# A nanobody against tRNA pseudouridine synthase B

The site on this Bacteroidota/Chlorobiota tRNA pseudouridine synthase B posed a problem of mixed chemistry. Its helices and loops placed nonpolar side chains among charged groups and exposed backbone, so a binder had to cover greasy surface while compensating any polar group it removed from water.

Target sequence: MTLAKGKPFKPDWNGKGEILLVDKPEEWTSFDVVKKVRSLFRIGKIGHAGTLDPKATGLLILCTGPRTKSVTRFMELEKVYLGTMELGISTASFDMETPILARRSIEGVSEELLRSVMARFTGKQLQVPPMYSAAKFGGKPLYKFARRGRTVERATKEISVDLFDLVAFDPPRVQFAVRCSKGTYIRSLVHDVGTELGCGAVLTALRRTRIGSYDVRDAWTVDELITLKGRPAAA

Starting nanobody: QLQLVESGGGLVQAGGSLRLSCTASGSPDRMGWFRQGPGKEREFVAVIFVRFDVTYYVDSVKGRFTISRDNAKNTLYLQMNSLKSEDTAVYYCAANAYEGGKNQLYWGKGTRVTVSS

This is the structural model for those sequences.
Amino acid sequence: MTLAKGKPFKPDWNGKGEILLVDKPEEWTSFDVVKKVRSLFRIGKIGHAGTLDPKATGLLILCTGPRTKSVTRFMELEKVYLGTMELGISTASFDMETPILARRSIEGVSEELLRSVMARFTGKQLQVPPMYSAAKFGGKPLYKFARRGRTVERATKEISVDLFDLVAFDPPRVQFAVRCSKGTYIRSLVHDVGTELGCGAVLTALRRTRIGSYDVRDAWTVDELITLKGRPAAA
Amino acid sequence: QLQLVESGGGLVQAGGSLRLSCTASGSPDRMGWFRQGPGKEREFVAVIFVRFDVTYYVDSVKGRFTISRDNAKNTLYLQMNSLKSEDTAVYYCAANAYEGGKNQLYWGKGTRVTVSS
Repeated sequence: MTLAKGKPFKPDWNGKGEILLVDKPEEWTSFDVVKKVRSLFRIGKIGHAGTLDPKATGLLILCTGPRTKSVTRFMELEKVYLGTMELGISTASFDMETPILARRSIEGVSEELLRSVMARFTGKQLQVPPMYSAAKFGGKPLYKFARRGRTVERATKEISVDLFDLVAFDPPRVQFAVRCSKGTYIRSLVHDVGTELGCGAVLTALRRTRIGSYDVRDAWTVDELITLKGRPAAA
Repeated sequence: QLQLVESGGGLVQAGGSLRLSCTASGSPDRMGWFRQGPGKEREFVAVIFVRFDVTYYVDSVKGRFTISRDNAKNTLYLQMNSLKSEDTAVYYCAANAYEGGKNQLYWGKGTRVTVSS
């Protein structure tokens, strides 16, 4: 049973298990959400079905009890994201979590050019993976940054980008929407667009709005879940 | 449509060198090398963005491996120096090309590199 807004909240956490839709707030790790929900409802077995970086927001699927066996199936589903990129800068992590390595002029980047480049990244593609390594990050040891829940994934699977639309062009900031297969690094997609433009780009904001048929509009915020715990179930 | 043919794999001793080649039948926007070691998933090694000749490498090969292209021969190279046993893998050439209104991804069949100690 899926616990989504607009439906009765009558969980069987440990018996049949539940699928819970959560809208992850900024600065929380995916694990922080799991830990909070577990503590709030005293759930025995719980996990999440696809990590969001601490700076990202949006849909996080939690599975409880026997439903934790379904985690892999959710991870295989397509995702939809809204994002923001900043043109003209480069970082090792392809986002703002590491120092700026380079700045370049964006003078020649028109909306028309950006749309044409984004079209060349719609479909199946080769990605440059994020090169996030805390061993030499700003001269500081890896362990100081590892707890932000970021890792460099070295495994590669074919990815596809089915939709990659420009939402708002407000240079140096650009807002976009993307629908993509599992295993797509949006940070890498943005980086590769910036490389093709010749000026660089980094991801500055990201929100996951869908996983397969699940929509963040039906997801509970953490604050809403806290409120539910303090009140009787509604009829 | 775009075809990729790798060559240059073989057996080499640790500390040695090897050059892989990949000939493309078309005009890719980006080309790269990936590898799959025994019992491991395929991983990124290096890529070249053709338009501005920009290259990127995985950290474990920086300073040892060099990706390059011969535009006249439409051939991608991977020069591998100071080889280590952990470099043992099947190496795959990959390319992105914009065809039929979308980006297409092509893979070669792979070439085996074995680094003996």

All structures and effects here were computed, not measured, with each outcome resting on a model's assessment of the predicted interface. Each mutant in this ranked series was made from, and compared with, the current lead. Residues are numbered sequentially along each chain, not by an antibody scheme.

## The CDR2 face and its surroundings

The first mutant combined Met31Val, beside the nanobody's CDR1, with Phe49Tyr in CDR2, and came out far behind the starting design in the prediction. Neither residue at position 31 made steady contact with the target. Tyr49 kept the phenylalanine's packing against target Val128, Asp192 and Thr195 and added a hydrogen bond to Asp192, but binder Tyr56 lost its bond to target Thr195. The hydroxyl may have disturbed this patch, or Val31 may have altered the nanobody's internal packing.

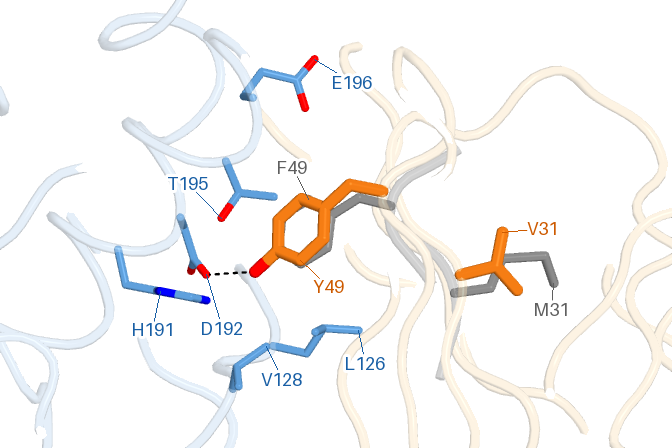
Phe49Tyr and Met31Val, with old side chains in gray, new ones in orange, and target residues including Val128, Asp192 and Thr195 in blue. Throughout, dashed lines are the polar contacts of just the one model drawn; the discussion ignores those that don't recur across predictions.

With Val47Phe at the edge of CDR2 and Lys102Thr in CDR3, predicted binding was stronger, and this mutant became the current lead. Phe47 rested against target Val128, which valine had only grazed. Lys102 had scarcely met the target, whereas Thr102 hydrogen-bonded to target Thr122 and to the backbone of Thr122 and Gly123. Binder Arg30 gained a bond to the backbone of target Arg120, although binder Asn103 lost its backbone pairing with target Lys124. Either substitution could have supplied the benefit.

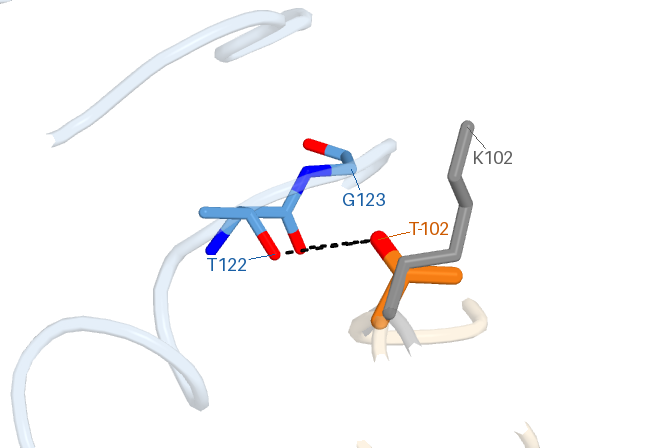
Lys102Thr beside target Thr122 and Gly123.

## CDR3 along the target loop

Asn96Leu and Tyr98Met, both in CDR3, were together predicted to be severely damaging. Asn96 had lightly touched target Lys124, Gln125 and Leu126, and Tyr98 had lain against target Ala119 and Arg120. The mutant could not be placed reliably, so its contacts offered no explanation.

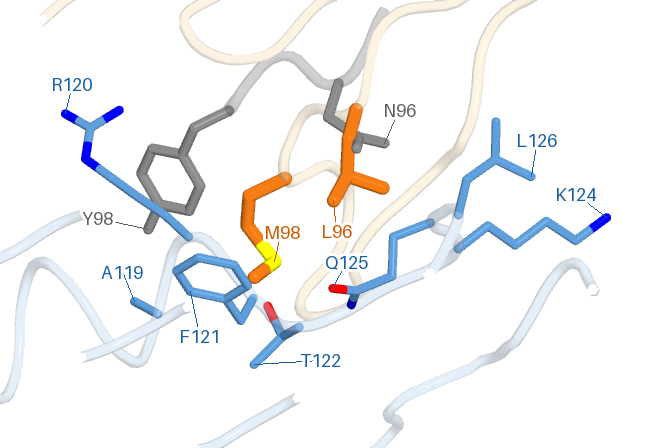
Asn96Leu and Tyr98Met laid onto the earlier design's pose, near target Ala119, Arg120, Gln125 and Leu126.

Leu105Val, near the end of CDR3, raised predicted affinity and was carried forward. Valine met the same target residues as leucine: Lys124, Gln125, Leu126 and Glu158. Around it, binder Asn96 gained packing and a hydrogen bond to the backbone at target Leu126, and binder Asn103 recovered its backbone pairing with target Lys124, while binder Thr102 gave up some of its bonds. The shorter side chain may have let CDR3 settle more closely along the target backbone.

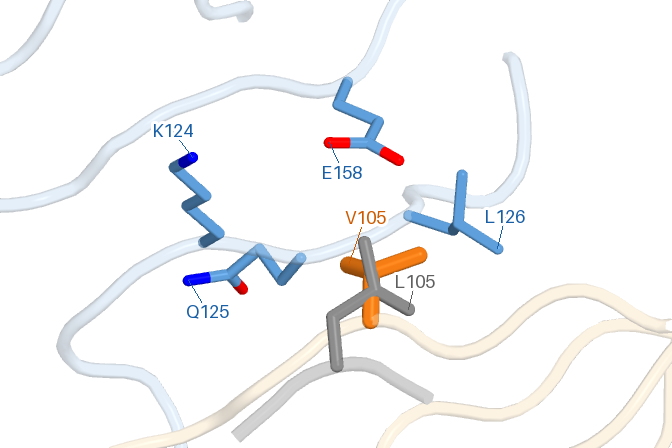
Leu105Val with target Lys124, Gln125, Leu126 and Glu158.

## The aromatic residues and their neighbors

The mutant carrying Phe47Val and Asp53Gly came out ahead in the prediction and became the current lead. Restoring valine traded the ring's packing against target Leu126 and Val128 for a glancing contact with Val128. Position 53, in CDR2, had no steady partner before or after, but binder Tyr56 gained packing against target Thr195. Glycine may have eased the CDR2 turn or removed an unhelpful charge, though its effect was not isolated.

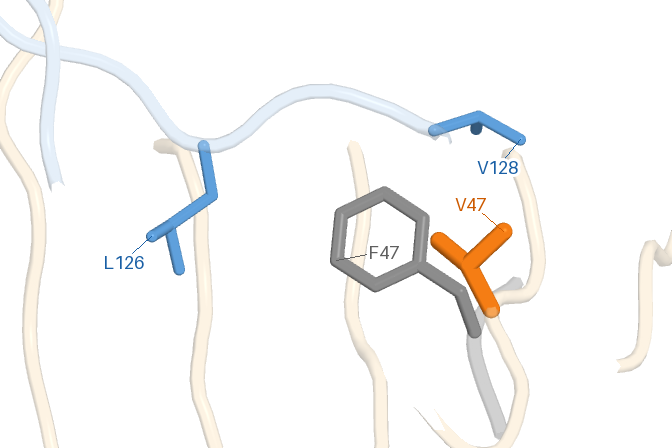
Phe47Val beside target Leu126 and Val128.

Predicted affinity fell sharply with Arg30Lys in CDR1 and Tyr98Asn in CDR3. Arg30 had lain against target Phe121, whereas lysine formed a salt bridge with target Asp192 and a hydrogen bond to the backbone of Leu126. Asn98 only brushed target Ala119 and Arg120, the latter being the tyrosine's former packing partner. Binder Tyr56 also lost its hold on target Thr195, and binder Thr102 its bond to target Thr122. The new polar contacts apparently did not repay these losses.

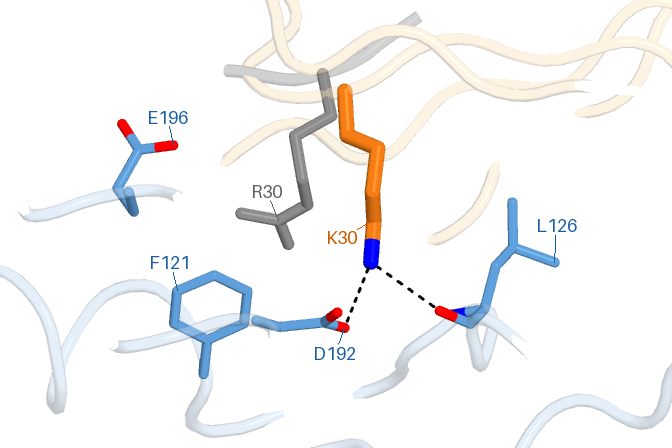
Arg30Lys with target Phe121, Leu126, Asp192 and Glu196.

Tyr56Asn, just past CDR2, was paired with Tyr98Trp, and predicted binding was much weaker. Tyr56 had packed against target Val128, His191 and Thr195 while hydrogen-bonding to His191 and Thr195. The shorter asparagine hardly reached target Phe94 and His191. Because Trp98 kept contact with target Arg120 and added Ala119, the loss at position 56 was the likelier cause, although the pairing left this unproven.

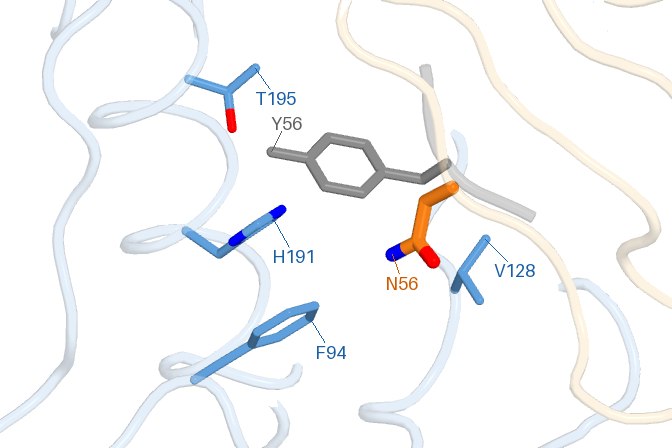
Tyr56Asn with target Phe94, Val128, His191 and Thr195.

Val47His with Phe49Thr reduced predicted binding. Histidine made fuller contact with target Val128 than valine had, but Thr49 only skimmed target Thr195, where the phenyl ring had spanned Val128, Asp192 and Thr195. Packing of binder Phe44 on target Pro129 and of binder Tyr56 on Thr195 also disappeared. Threonine was probably too small to cover this patch.

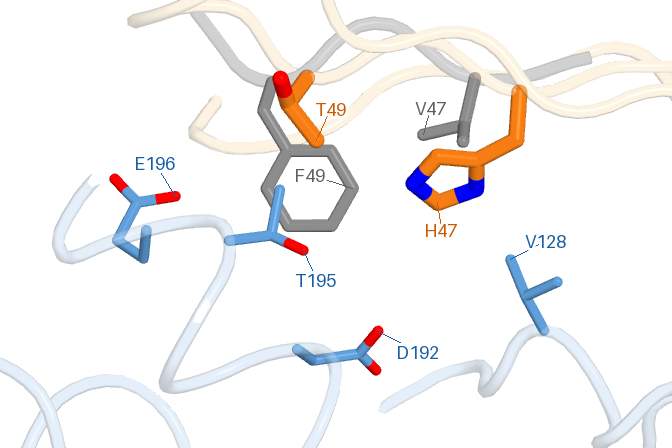
Phe49Thr and Val47His near target Val128, Asp192, Thr195 and Glu196.

Phe49His alone came out far behind in the prediction. No dependable bound arrangement emerged, so the fate of the packing against target Val128, Asp192 and Thr195 was unknown. The result suggested that a smaller, more polar ring could not replace phenylalanine, and a preference for a nonpolar ring would also fit the tyrosine and threonine mutants.

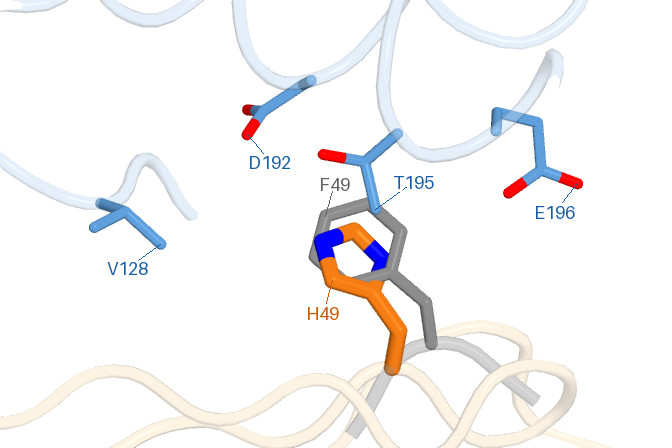
Phe49His with target Val128, Asp192, Thr195 and Glu196.

## The CDR3 turn and its outgoing strand

Val105Lys was predicted to be highly damaging. Lysine still lay against target Lys124 and Gln125 and bonded to the Gln125 backbone, but it lost valine's packing against target Leu126 and Glu158. The hydrogen bonds from binder Trp107 to target Glu158 and from binder Thr102 to target Thr122 vanished too. Taken with the leucine comparison, this pointed to a site suited to a compact nonpolar group, despite the nearby glutamate.

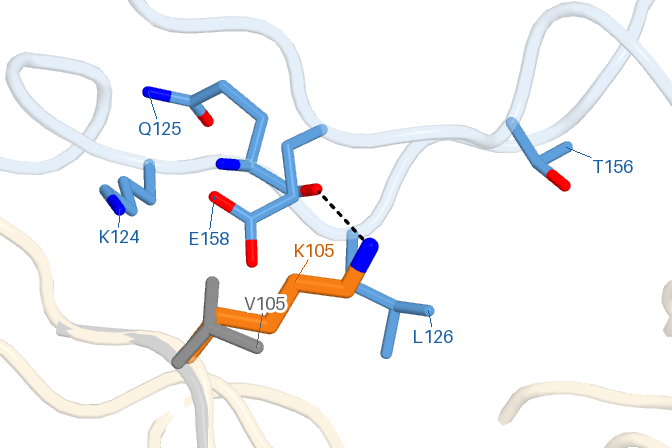
Val105Lys with target Lys124, Gln125, Leu126, Thr156 and Glu158.

With Gly101Asp in the CDR3 turn, predicted affinity fell steeply. Glycine had only grazed target Thr122 and aspartate had no steady partner, so direct contacts did not explain the result. The turn may have depended on backbone angles that glycine adopts most easily.

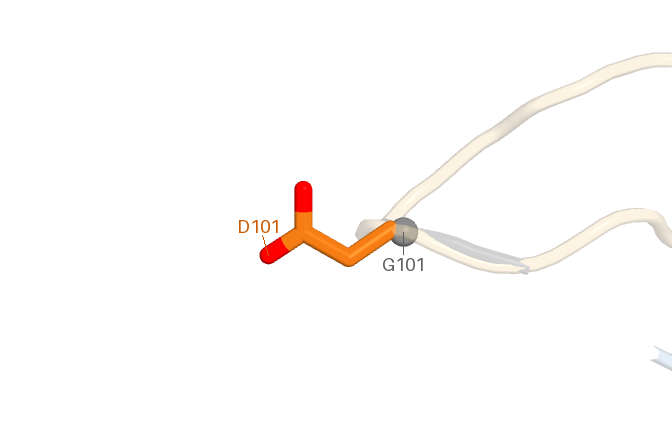
Gly101Asp, with no target residue close enough to be drawn.

The combination of Gly101Asn and Asn103Trp left predicted binding far weaker. In the current lead, Asn103 had paired its backbone with those of target Thr122 and Lys124 and made a further hydrogen bond to the Lys124 backbone. The mutant's placement was too uncertain to interpret. Losing the glycine or replacing the small amide with a bulky indole could each have upset that pairing.

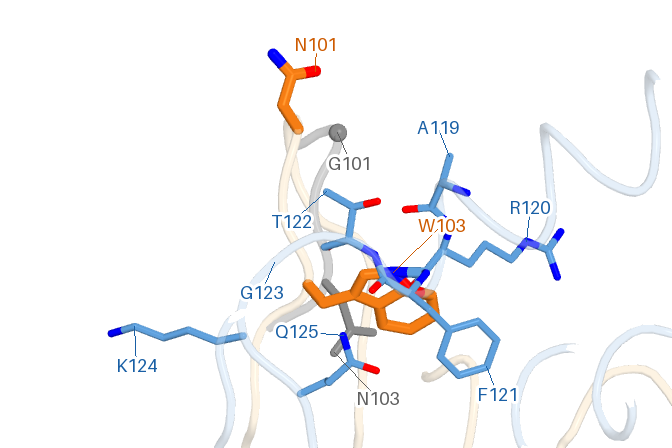
Asn103Trp and Gly101Asn beside the target stretch from Ala119 to Gln125.

Gly101Pro with Thr102Val also finished far behind in the prediction. Thr102 had hydrogen-bonded to the backbone of target Thr122, but this mutant gave no trustworthy pose for comparison. Proline restricts the backbone, and valine resembles threonine in shape without its hydroxyl, so either could have harmed the turn.

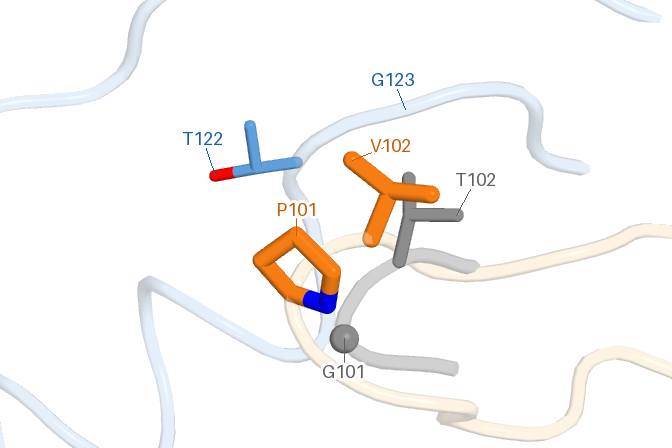
Thr102Val and Gly101Pro near target Thr122 and Gly123.

## The CDR2 tip and the base of CDR3

Phe52Thr with Asn96Thr greatly reduced predicted binding. Phe52 had covered target Glu196, Leu197 and Gly198 at the end of a helix, whereas threonine reached only Glu196. Thr96 lost the asparagine's packing against target Gln125 and its bond to the Leu126 backbone. Binder Arg51 gained a salt bridge with target Glu196, but binder Phe49 and Tyr56 both stopped packing against target Val128. Both substitutions removed contacts, and their shares of the loss could not be separated.

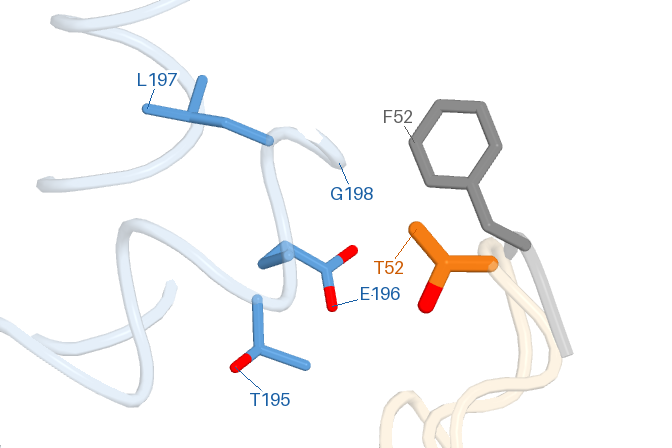
Phe52Thr with target Thr195, Glu196, Leu197 and Gly198.

## The whole interface

The best design of the series carried Asp53Gly, Lys102Thr and Leu105Val, with position 47 back at its starting valine. Its interface was modelled with confidence, and its predicted binding was far stronger than that of the starting nanobody.

Final sequence: QLQLVESGGGLVQAGGSLRLSCTASGSPDRMGWFRQGPGKEREFVAVIFVRFGVTYYVDSVKGRFTISRDNAKNTLYLQMNSLKSEDTAVYYCAANAYEGGTNQVYWGKGTRVTVSS

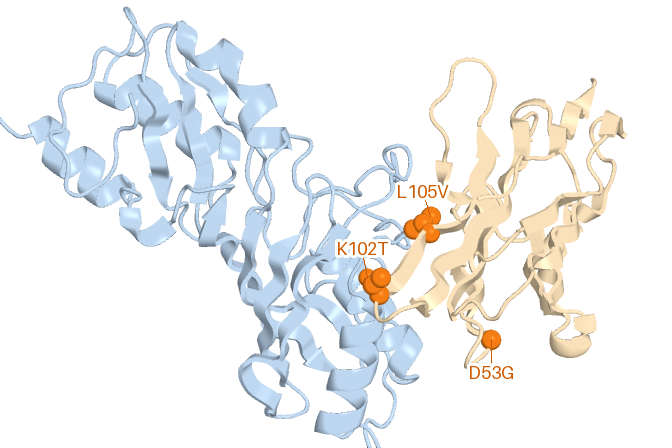
The final complex, with the target in pale blue, the binder in pale orange, and side chains that differ from the start as orange spheres.

The predictions favored a binder that combined aromatic packing with recognition of exposed backbone. On one side, this meant a nonpolar phenyl ring at binder position 49 over target Val128, Asp192 and Thr195, a tyrosine at 56 to pack and hydrogen-bond at target His191 and Thr195, and probably a large ring at 52 over the helix end. Along the target loop from Thr122 to Leu126, it meant glycine at binder position 101, compact valine at 105, and small hydrogen-bonding residues at 96, 102 and 103. Binder Arg30 and Tyr98 supplied flanking contacts at target Phe121 and Arg120.

The evidence was cleanest at positions 49, 101 and 105, each of which was changed alone, while the other preferences rested on paired substitutions. The predictions disfavored shrinking the CDR2 aromatics, making position 49 polar, replacing Gly101, or putting a long charged side chain at 105. Mutants that gained a salt bridge while giving up established packing came out far behind.